# Mutational analysis of a minibinder against the carbon-monoxide dehydrogenase small subunit

The target is the small subunit of a bacterial carbon-monoxide dehydrogenase.

Target sequence: MKMPVTLNINNTTWNLDIDANATLLEVLRNNVLNQQSVHRSCEEGECGACTVLMDGKPVNSCLVMAASAQGSTIITSEGLMRGDELHPLMKAFVDELGLQCGFCTPGMVMSAYALINQWEDEELSDMDIRKAIEGNLCRCTGYVNIVNSIRRAKQAKDAGNWW

Starting binder sequence: SPAEAEEAELFETVKRTLLRRYRYAKRHGKAAIKIFAYQAEKGYDFVKNNMSPDNAKEFRALIDEYMAELNQ

Predicted structure:
């Protein structure tokens, strides 16, 4: 059963005909939206590879019905790019070696972006970071480098290098 | 009717998705519970606007049950 929906993805409004049962993950990865950085893995909320922002909140897109996301804004890691320029958060992951295979990285980036954007204090502790990413599994890296990446990214935001 | 059967199938999907989000919130604690509540209200709006009043009432009852369990 197809139904028309309007979704705001990476600051672009899309009018789509989707299966009424489709998850946000399925729709984001389709041939129209083509958000392939939003990774399909467990589809049960265990791994966090599908993490996106919905109204600034980190959500598992595999657990969101796409039709229920109407009226919300959706941001994927691809939506942080400015042309060829890496977002300072992504650059921090590269600089601190917070990735190896890269499969977990887009979801990790989205969780970290949500954390840093909401953080009003000057200090972001390692424990605050670890809590924010507890829903994102990475089998390729130790979490030390990921935590270091997120801390470096917070410093970039504090210095005014952030969008 | 065929329309009623289509709505019933969609409603089962909506309920199943709510259950999966509940399980996620239960595993991940306080911040995830707040996100569950937010998403549950978005789901309720969808059901209320697109389905029967009986389905909306049942869905609200499920949300309340899951929230009670999460706040134990």
């Amino acid at each position: 059963m197809k139904m028309p929906v309007t979704l705001n993805i990476n600051n672009t409004t899309w009018n789509l005909d989707i299966d009424a049962n489709a998850t946000l993950l399925e729709v984001l990865r389709n041939n129209v939206l083509n958000q392939q950085s939003v990774h399909r893995s467990c589809e049960e909320g265990e791994c966090g590879a599908c993490t996106v922002l919905m109204d600034g909140k980190p959500v598992n897109s595999c657990l969101v019905m796409a039709a229920s996301a109407q009226g919300s804004t959706i941001i994927t890691s691809e939506g942080l790019m400015r042309g060829d320029e890496l977002h300072p958060l992504m650059k921090a992951f590269v600089d601190e070696l917070g990735l190896q295979c890269g499969f977990c990285t887009p979801g990790m980036v989205m969780s970290a972006y949500a954390l840093i954007n909401q953080w009003e204090d000057e200090e972001l502790s390692d424990m605050d970071i670890r809590k924010a990413i507890e829903g994102n599994l990475c089998r390729c890296t130790g979490y030390v480098n990921i935590v270091n990446s997120i801390r470096r990214a917070k410093q970039a935001k504090d210095a005014g290098n952030w969008w | 009717s065929p329309a009623e059967a289509e709505e019933a199938e969609l409603f089962e999907t909506v309920k199943r998705t709510l259950l999966r989000r509940y399980r996620y919130a239960k595993r991940h604690g306080k911040a995830a519970i707040k996100i569950f509540a937010y998403q549950a209200e978005k789901g309720y709006d969808f059901v209320k606007n697109n389905m029967s009043p009986d389905n909306a009432k049942e869905f609200r009852a499920l949300i309340d049950e899951y929230m009670a369990e999460l706040n134990q």

All structures and binding outcomes described here are predicted by computation, and none has been measured.

## Trial 1. Tyrosine 38 to arginine

The first mutation changes tyrosine 38 to arginine in helix 2 of the binder. The starting design has no reliable placement on the target, so no contacts can be assigned to Tyr38.

The variant ranks worse, and the starting design remains the parent sequence, the best design so far and the basis for the next mutation. The variant's placement is also uncertain, so contacts cannot explain the difference.

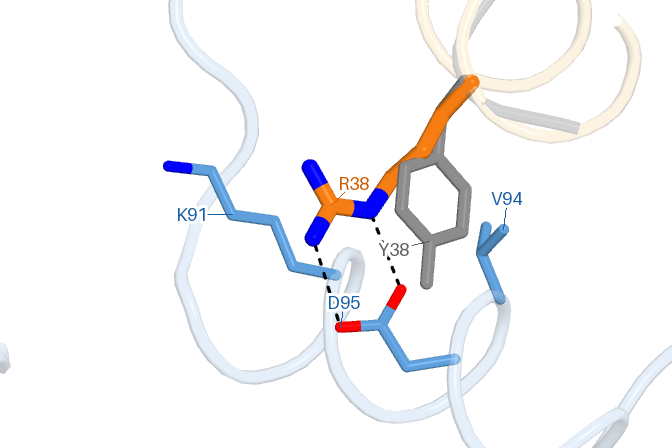
Tyrosine 38 (old side chain, gray) to arginine (new side chain, orange), with the old binder laid onto the new pose and target Lys91, Val94 and Asp95 in blue. Here and below, any dashes link polar atoms that lie close in one sampled model; the description keeps to bonds found in a majority of the models.

## Trial 2. Lysine 30 to glutamate

Changing lysine 30 to glutamate reverses a charge in binder helix 2. With the parent sequence not reliably docked, Lys30 has no known partners.

Computed binding goes up sharply, and the variant becomes the parent sequence. The binder now takes a defined position, although Glu30 itself makes no consistent contact with the target. The effect is probably indirect, perhaps through the binder's own fold or charge distribution.

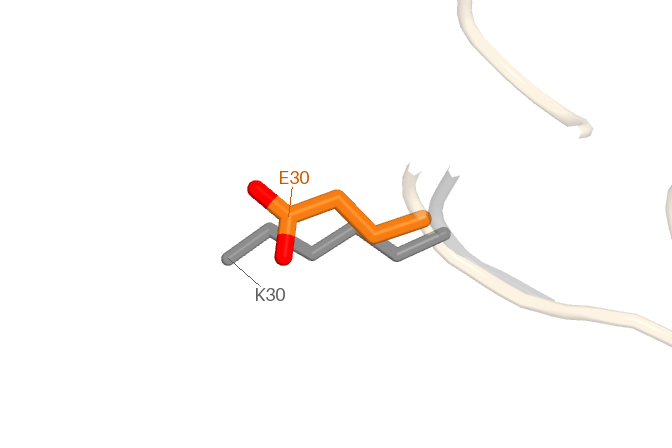
Lysine 30 to glutamate, with no target residue near enough to be drawn.

## Trial 3. Glycine 43 to tyrosine

This trial mutates glycine 43 to tyrosine in binder helix 2. Gly43 has no persistent contact with the target.

The variant is a far poorer predicted binder and is discarded. It no longer docks reliably. Position 43 lies close to binder Lys42 and Phe46, which both touch the target, so a large ring here may prevent the helix from seating.

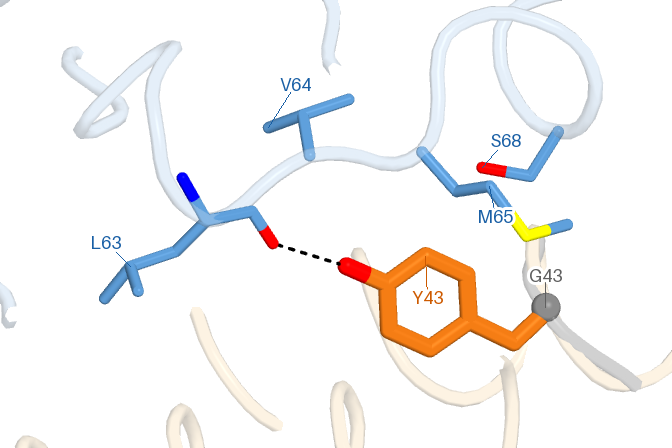
Glycine 43 to tyrosine, with target Leu63, Val64, Met65 and Ser68.

## Trial 4. Isoleucine 35 to methionine

The mutation is isoleucine 35 to methionine, also in binder helix 2. Ile35 rests against target Pro58.

Computed binding goes down steeply, so Ile35 stays. The variant has no dependable placement on the target. Both side chains are hydrophobic, which suggests that shape matters: compact, branched isoleucine may fit the proline ring in a way that longer, more flexible methionine does not.

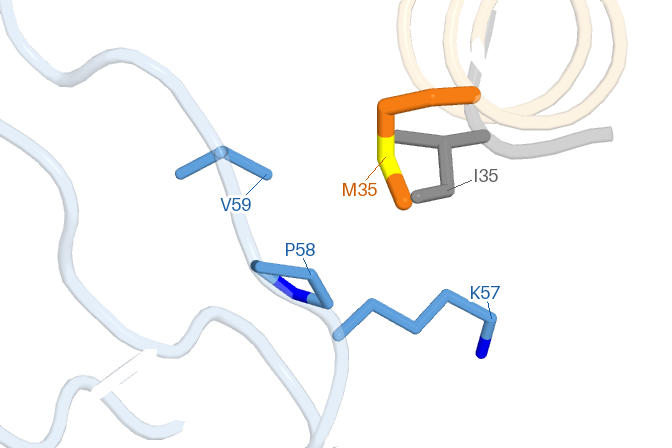
Isoleucine 35 to methionine, with target Lys57, Pro58 and Val59.

## Trial 5. Lysine 42 to histidine

Here the change is lysine 42 to histidine in binder helix 2. Lys42 lies against target Met54 and forms hydrogen bonds with Ser72 and the backbone of Gln70.

This variant is predicted to bind more weakly and is not kept. His42 retains the Met54 and Ser72 contacts, but its backbone partner on the target becomes Ser68. A flexible, positively charged side chain may suit this site near target Asp55 better than a mostly neutral ring, though the contacts do not settle the cause.

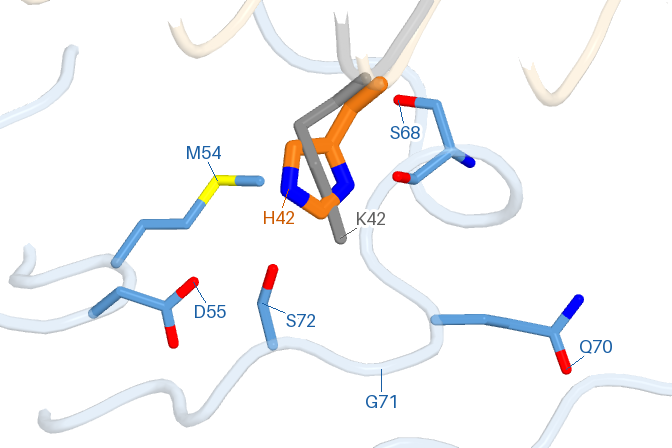
Lysine 42 to histidine, with target Met54, Asp55, Ser68, Gln70 and Ser72.

## Trial 6. Arginine 27 to lysine

Mutating arginine 27 to lysine preserves a positive charge in binder helix 1. Arg27 donates a hydrogen bond to the backbone of target Gly45.

The two designs rank about the same, and the parent sequence is unchanged. Lys27 forms a salt bridge with target Glu46 in place of the backbone bond. One polar interaction with this acidic loop appears to substitute for the other.

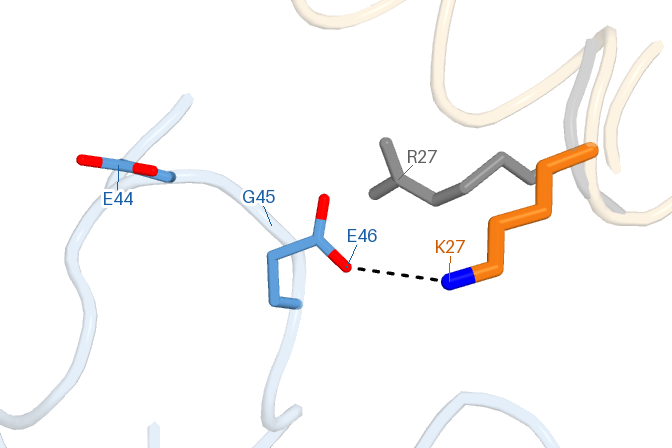
Arginine 27 to lysine, with target Glu44, Gly45 and Glu46.

## Trial 7. Glutamate 6 to leucine

Near the start of binder helix 1, this trial changes glutamate 6 to leucine. Glu6 sits against target Met1.

The variant ranks worse and is set aside. Leu6 still lies against Met1, and binder Glu9 gains a hydrogen bond to target Asn21, so the contacts do not account for the decline. A bulky hydrophobic group may be unsuited to this edge of the interface.

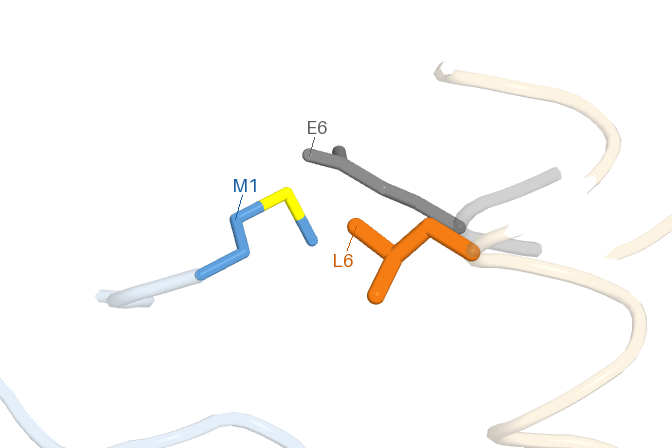
Glutamate 6 to leucine, with target Met1.

## Trial 8. Threonine 13 to methionine

The mutation is threonine 13 to methionine in binder helix 1. Thr13 nestles against target Asn21 and Met65 and forms a hydrogen bond with Asn21.

Predicted binding is much weaker, and the parent sequence keeps Thr13. Met13 touches the same residues but lacks the hydrogen bond, and binder His28 also loses its hydrogen bond to target Glu134. The longer side chain may both leave Asn21 without a polar partner and shift the helix enough to disturb its far end.

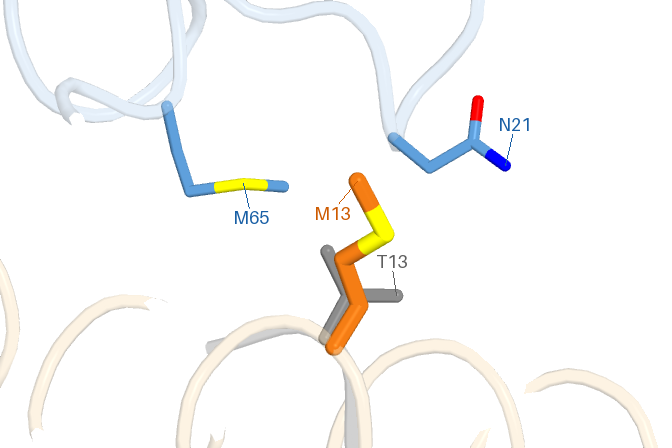
Threonine 13 to methionine, with target Asn21 and Met65.

## Trial 9. Valine 14 to alanine

At the adjacent position in binder helix 1, the change is valine 14 to alanine. Val14 is in close contact with target Met65.

The variant is a better predicted binder and becomes the parent sequence, carrying Glu30 and Ala14. Ala14 only grazes Met65, so added contact does not explain the gain. Alanine favors a helix more than valine does, and its smaller size may also ease the fit around Met65.

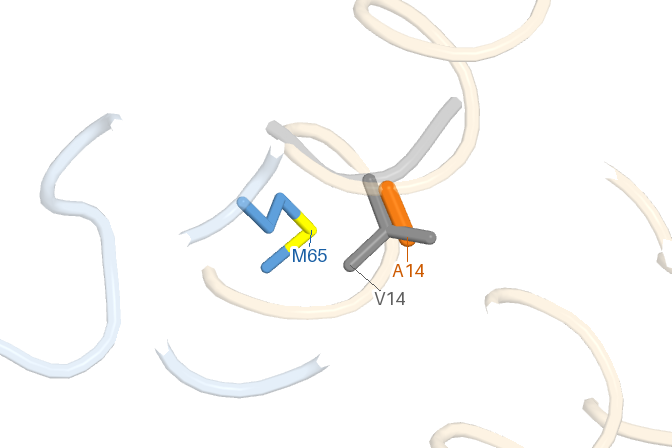
Valine 14 to alanine, with target Met65.

## Trial 10. Phenylalanine 46 to glycine

This trial changes phenylalanine 46 to glycine in binder helix 2. Phe46 covers a largely nonpolar patch formed by target Met3, Met65, Ala67 and Ser68.

The design ranks far worse and is not carried forward. It can no longer be placed on the target with confidence. Removing the side chain probably takes away a hydrophobic anchor, and glycine may also destabilize the helix.

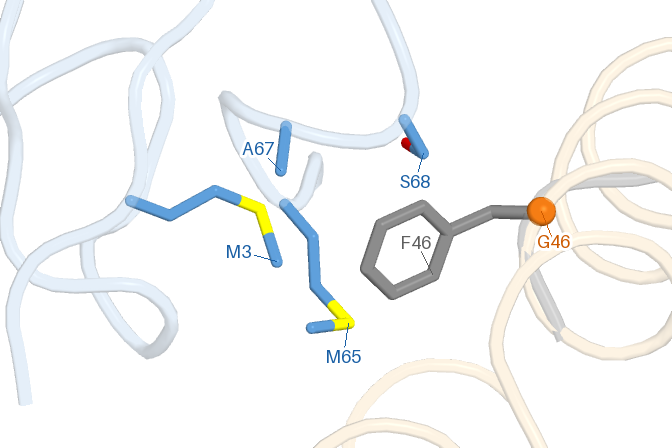
Phenylalanine 46 to glycine, with the variant laid onto the earlier design's pose beside target Met3, Met65, Ala67 and Ser68.

## Trial 11. Arginine 21 to glutamine

The mutation is arginine 21 to glutamine in binder helix 1. Arg21 leans on target Leu63 and forms a hydrogen bond with its backbone.

The variant is predicted to bind much more tightly, and Gln21 joins Glu30 and Ala14 in the parent sequence. Gln21 keeps the backbone hydrogen bond without pressing on Leu63, while binder Tyr24 gains contact with target Asn60 and Leu63. The smaller, neutral side chain seems to satisfy the backbone while leaving room for the tyrosine ring.

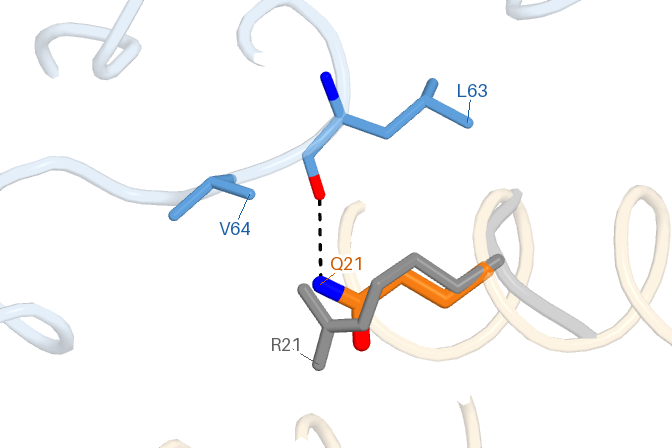
Arginine 21 to glutamine, with target Leu63 and Val64.

## Trial 12. Glutamate 9 to histidine

Changing glutamate 9 to histidine removes a negative charge from binder helix 1. Glu9 makes only marginal contact with target Asn21.

Computed binding is essentially unchanged, and Glu9 is retained. His9 likewise just brushes Asn21. The position appears too peripheral for this exchange to matter.

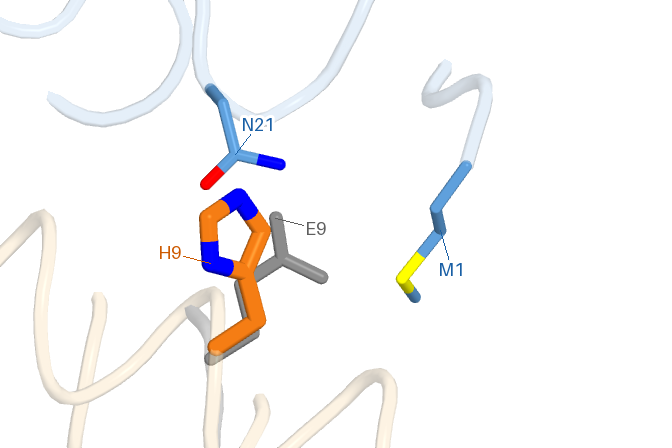
Glutamate 9 to histidine, with target Met1 and Asn21.

## Trial 13. Glutamine 21 to tryptophan

This trial mutates glutamine 21 to tryptophan. In the parent sequence, Gln21 forms a hydrogen bond with the backbone of target Leu63.

The result is a poorer predicted binder, so Gln21 stays. Trp21 keeps that bond and spreads over target Val59, Leu63 and Val64. Binder Arg27 gains contact with target Glu46, and binder Lys42 gains a salt bridge with target Asp55. However, binder Tyr24 leaves target Gly45 and Asn60, and binder Leu10 leaves target Asn21. The large ring probably makes its own contacts at the expense of the fit along helix 1.

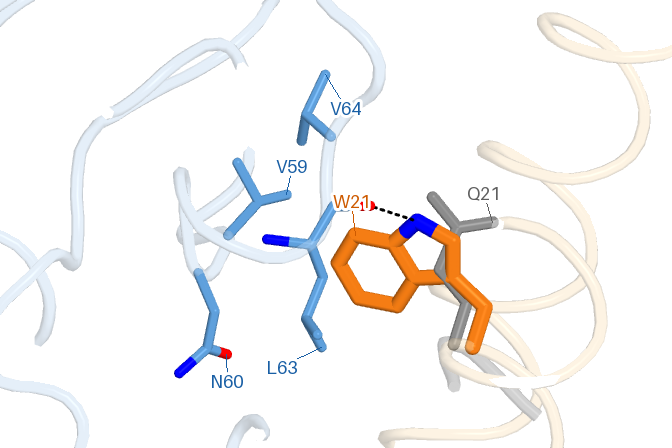
Glutamine 21 to tryptophan, with target Val59, Asn60, Leu63 and Val64.

## Trial 14. Glutamine 21 to lysine

At the same binder position, the change is glutamine 21 to lysine. A charged amine replaces the amide that bonds to the backbone of target Leu63.

Computed binding goes down, and the parent sequence stands. Lys21 preserves the hydrogen bond and also lies against Leu63. Binder Tyr38 gains a hydrogen bond to target Ser72, but binder Tyr24 loses contact with Leu63. Arginine, tryptophan and lysine all press on Leu63 and all leave Tyr24 less engaged, suggesting that larger side chains here compete with the tyrosine.

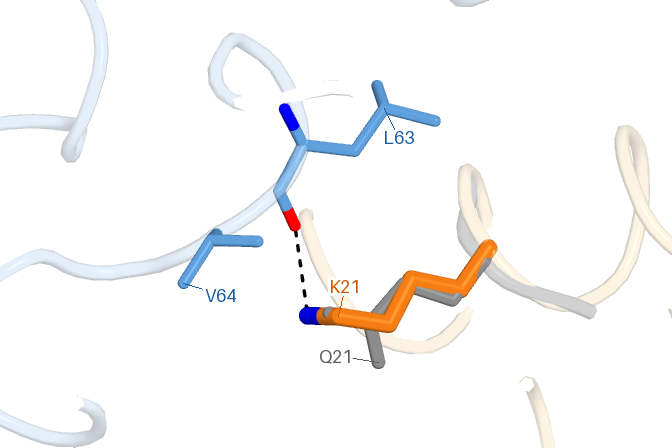
Glutamine 21 to lysine, with target Leu63 and Val64.

## Trial 15. Phenylalanine 46 to leucine

The mutation is phenylalanine 46 to leucine in binder helix 2. The Phe46 ring contacts target Met3, Met65, Ala67 and Ser68.

The variant ranks about level with the parent sequence, which keeps Phe46. Leu46 reaches the same target residues. Together with the glycine result, this suggests that the patch needs a substantial hydrophobic side chain, which does not have to be aromatic.

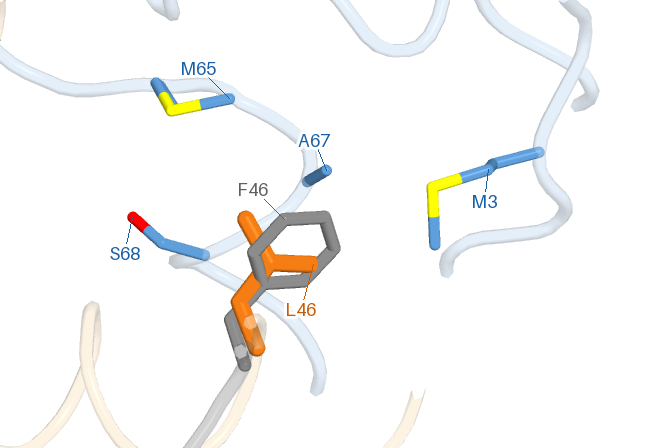
Phenylalanine 46 to leucine, with target Met3, Met65, Ala67 and Ser68.

## Trial 16. Tyrosine 38 to tryptophan

This trial changes tyrosine 38 to tryptophan in binder helix 2. In the current parent sequence, Tyr38 lies along target Met54, Asp55 and Lys57 and forms a hydrogen bond with Asp55.

Predicted binding holds roughly steady, and the mutation is not adopted. Trp38 covers the same residues without the hydrogen bond. Binder Lys42 trades its hydrogen bonds to target Gln70 and Ser72 for a salt bridge with Asp55, and binder Thr17 gains contact with target Val64. Either ring appears to fit, with the polar gains and losses roughly cancelling.

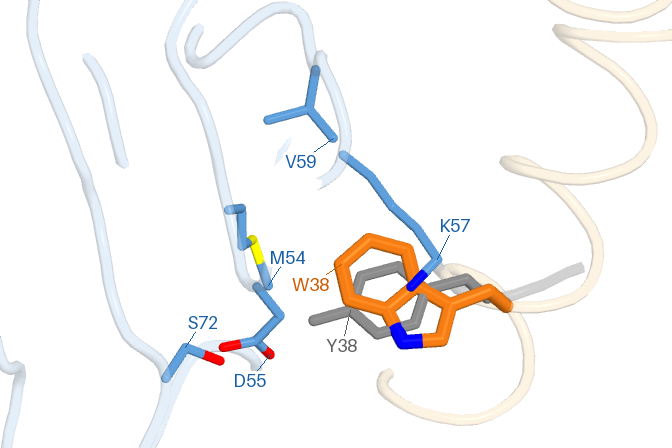
Tyrosine 38 to tryptophan, with target Met54, Asp55, Lys57, Val59 and Ser72.

## Trial 17. Glutamate 6 to alanine

Mutating glutamate 6 to alanine shortens a side chain in binder helix 1. Glu6 rests on target Met1.

The variant ranks about the same, and Glu6 remains. Ala6 scarcely reaches Met1, and binder Lys42 loses its hydrogen bond to the backbone of target Gln70. Neither interaction appears essential. Because alanine also lacks a charge, the earlier decline with leucine more likely reflects hydrophobic bulk than loss of the carboxylate.

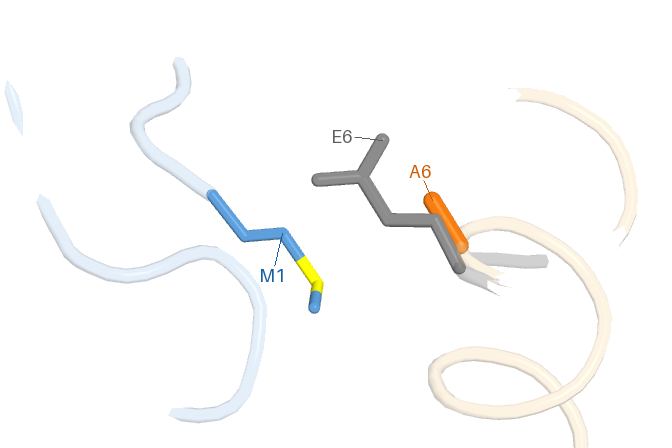
Glutamate 6 to alanine, with target Met1.

## Final design

The best design combines lysine 30 to glutamate, valine 14 to alanine and arginine 21 to glutamine. It ranks far better than the starting design, and its interface is predicted with confidence.

Final binder sequence: SPAEAEEAELFETAKRTLLRQYRYAKRHGEAAIKIFAYQAEKGYDFVKNNMSPDNAKEFRALIDEYMAELNQ

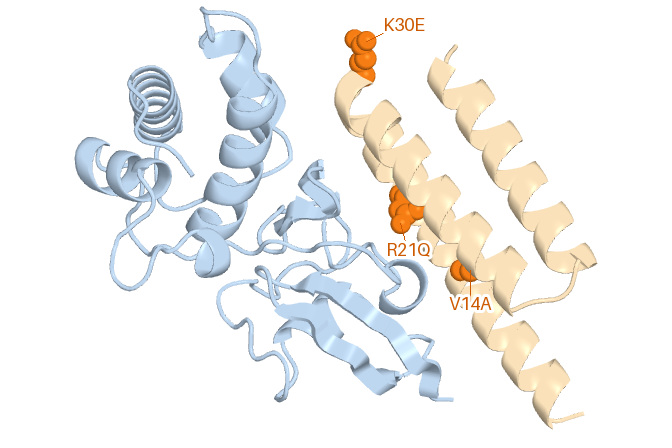
The final complex, with the target in pale blue, the binder in pale orange and the side chains that differ from the start as orange spheres.

## What the predictions favor against this target

The predictions favor two helices that cover the target surface from Met54 to Ser72, with binder Leu10, Thr13, Thr17 and Phe46 gathered around target Met65.

On binder helix 1, they favor a small hydrogen-bonding residue at position 13, facing target Asn21, and alanine over valine at position 14. Glutamine is the best residue tried at position 21, where it bonds to the target Leu63 backbone and apparently lets binder Tyr24 settle on target Gly45, Asn60 and Leu63. Binder Arg20 and His28 extend the interface to target Glu43 and Glu134, although these positions, like 10, 17 and 24, are untested.

On binder helix 2, the preferred side chains are branched isoleucine at position 35 against target Pro58, an aromatic ring at 38 and lysine at 42 beside target Met54, and phenylalanine or leucine at 46. Glutamate is strongly favored over lysine at position 30, despite making no consistent contact.

The predictions disfavor methionine at binder positions 13 and 35, leucine at 6, histidine at 42, a bulky ring at 43, glycine at 46, and the larger side chains tried at 21. Extra contacts from one residue do not necessarily raise computed binding, particularly when its neighbors lose theirs.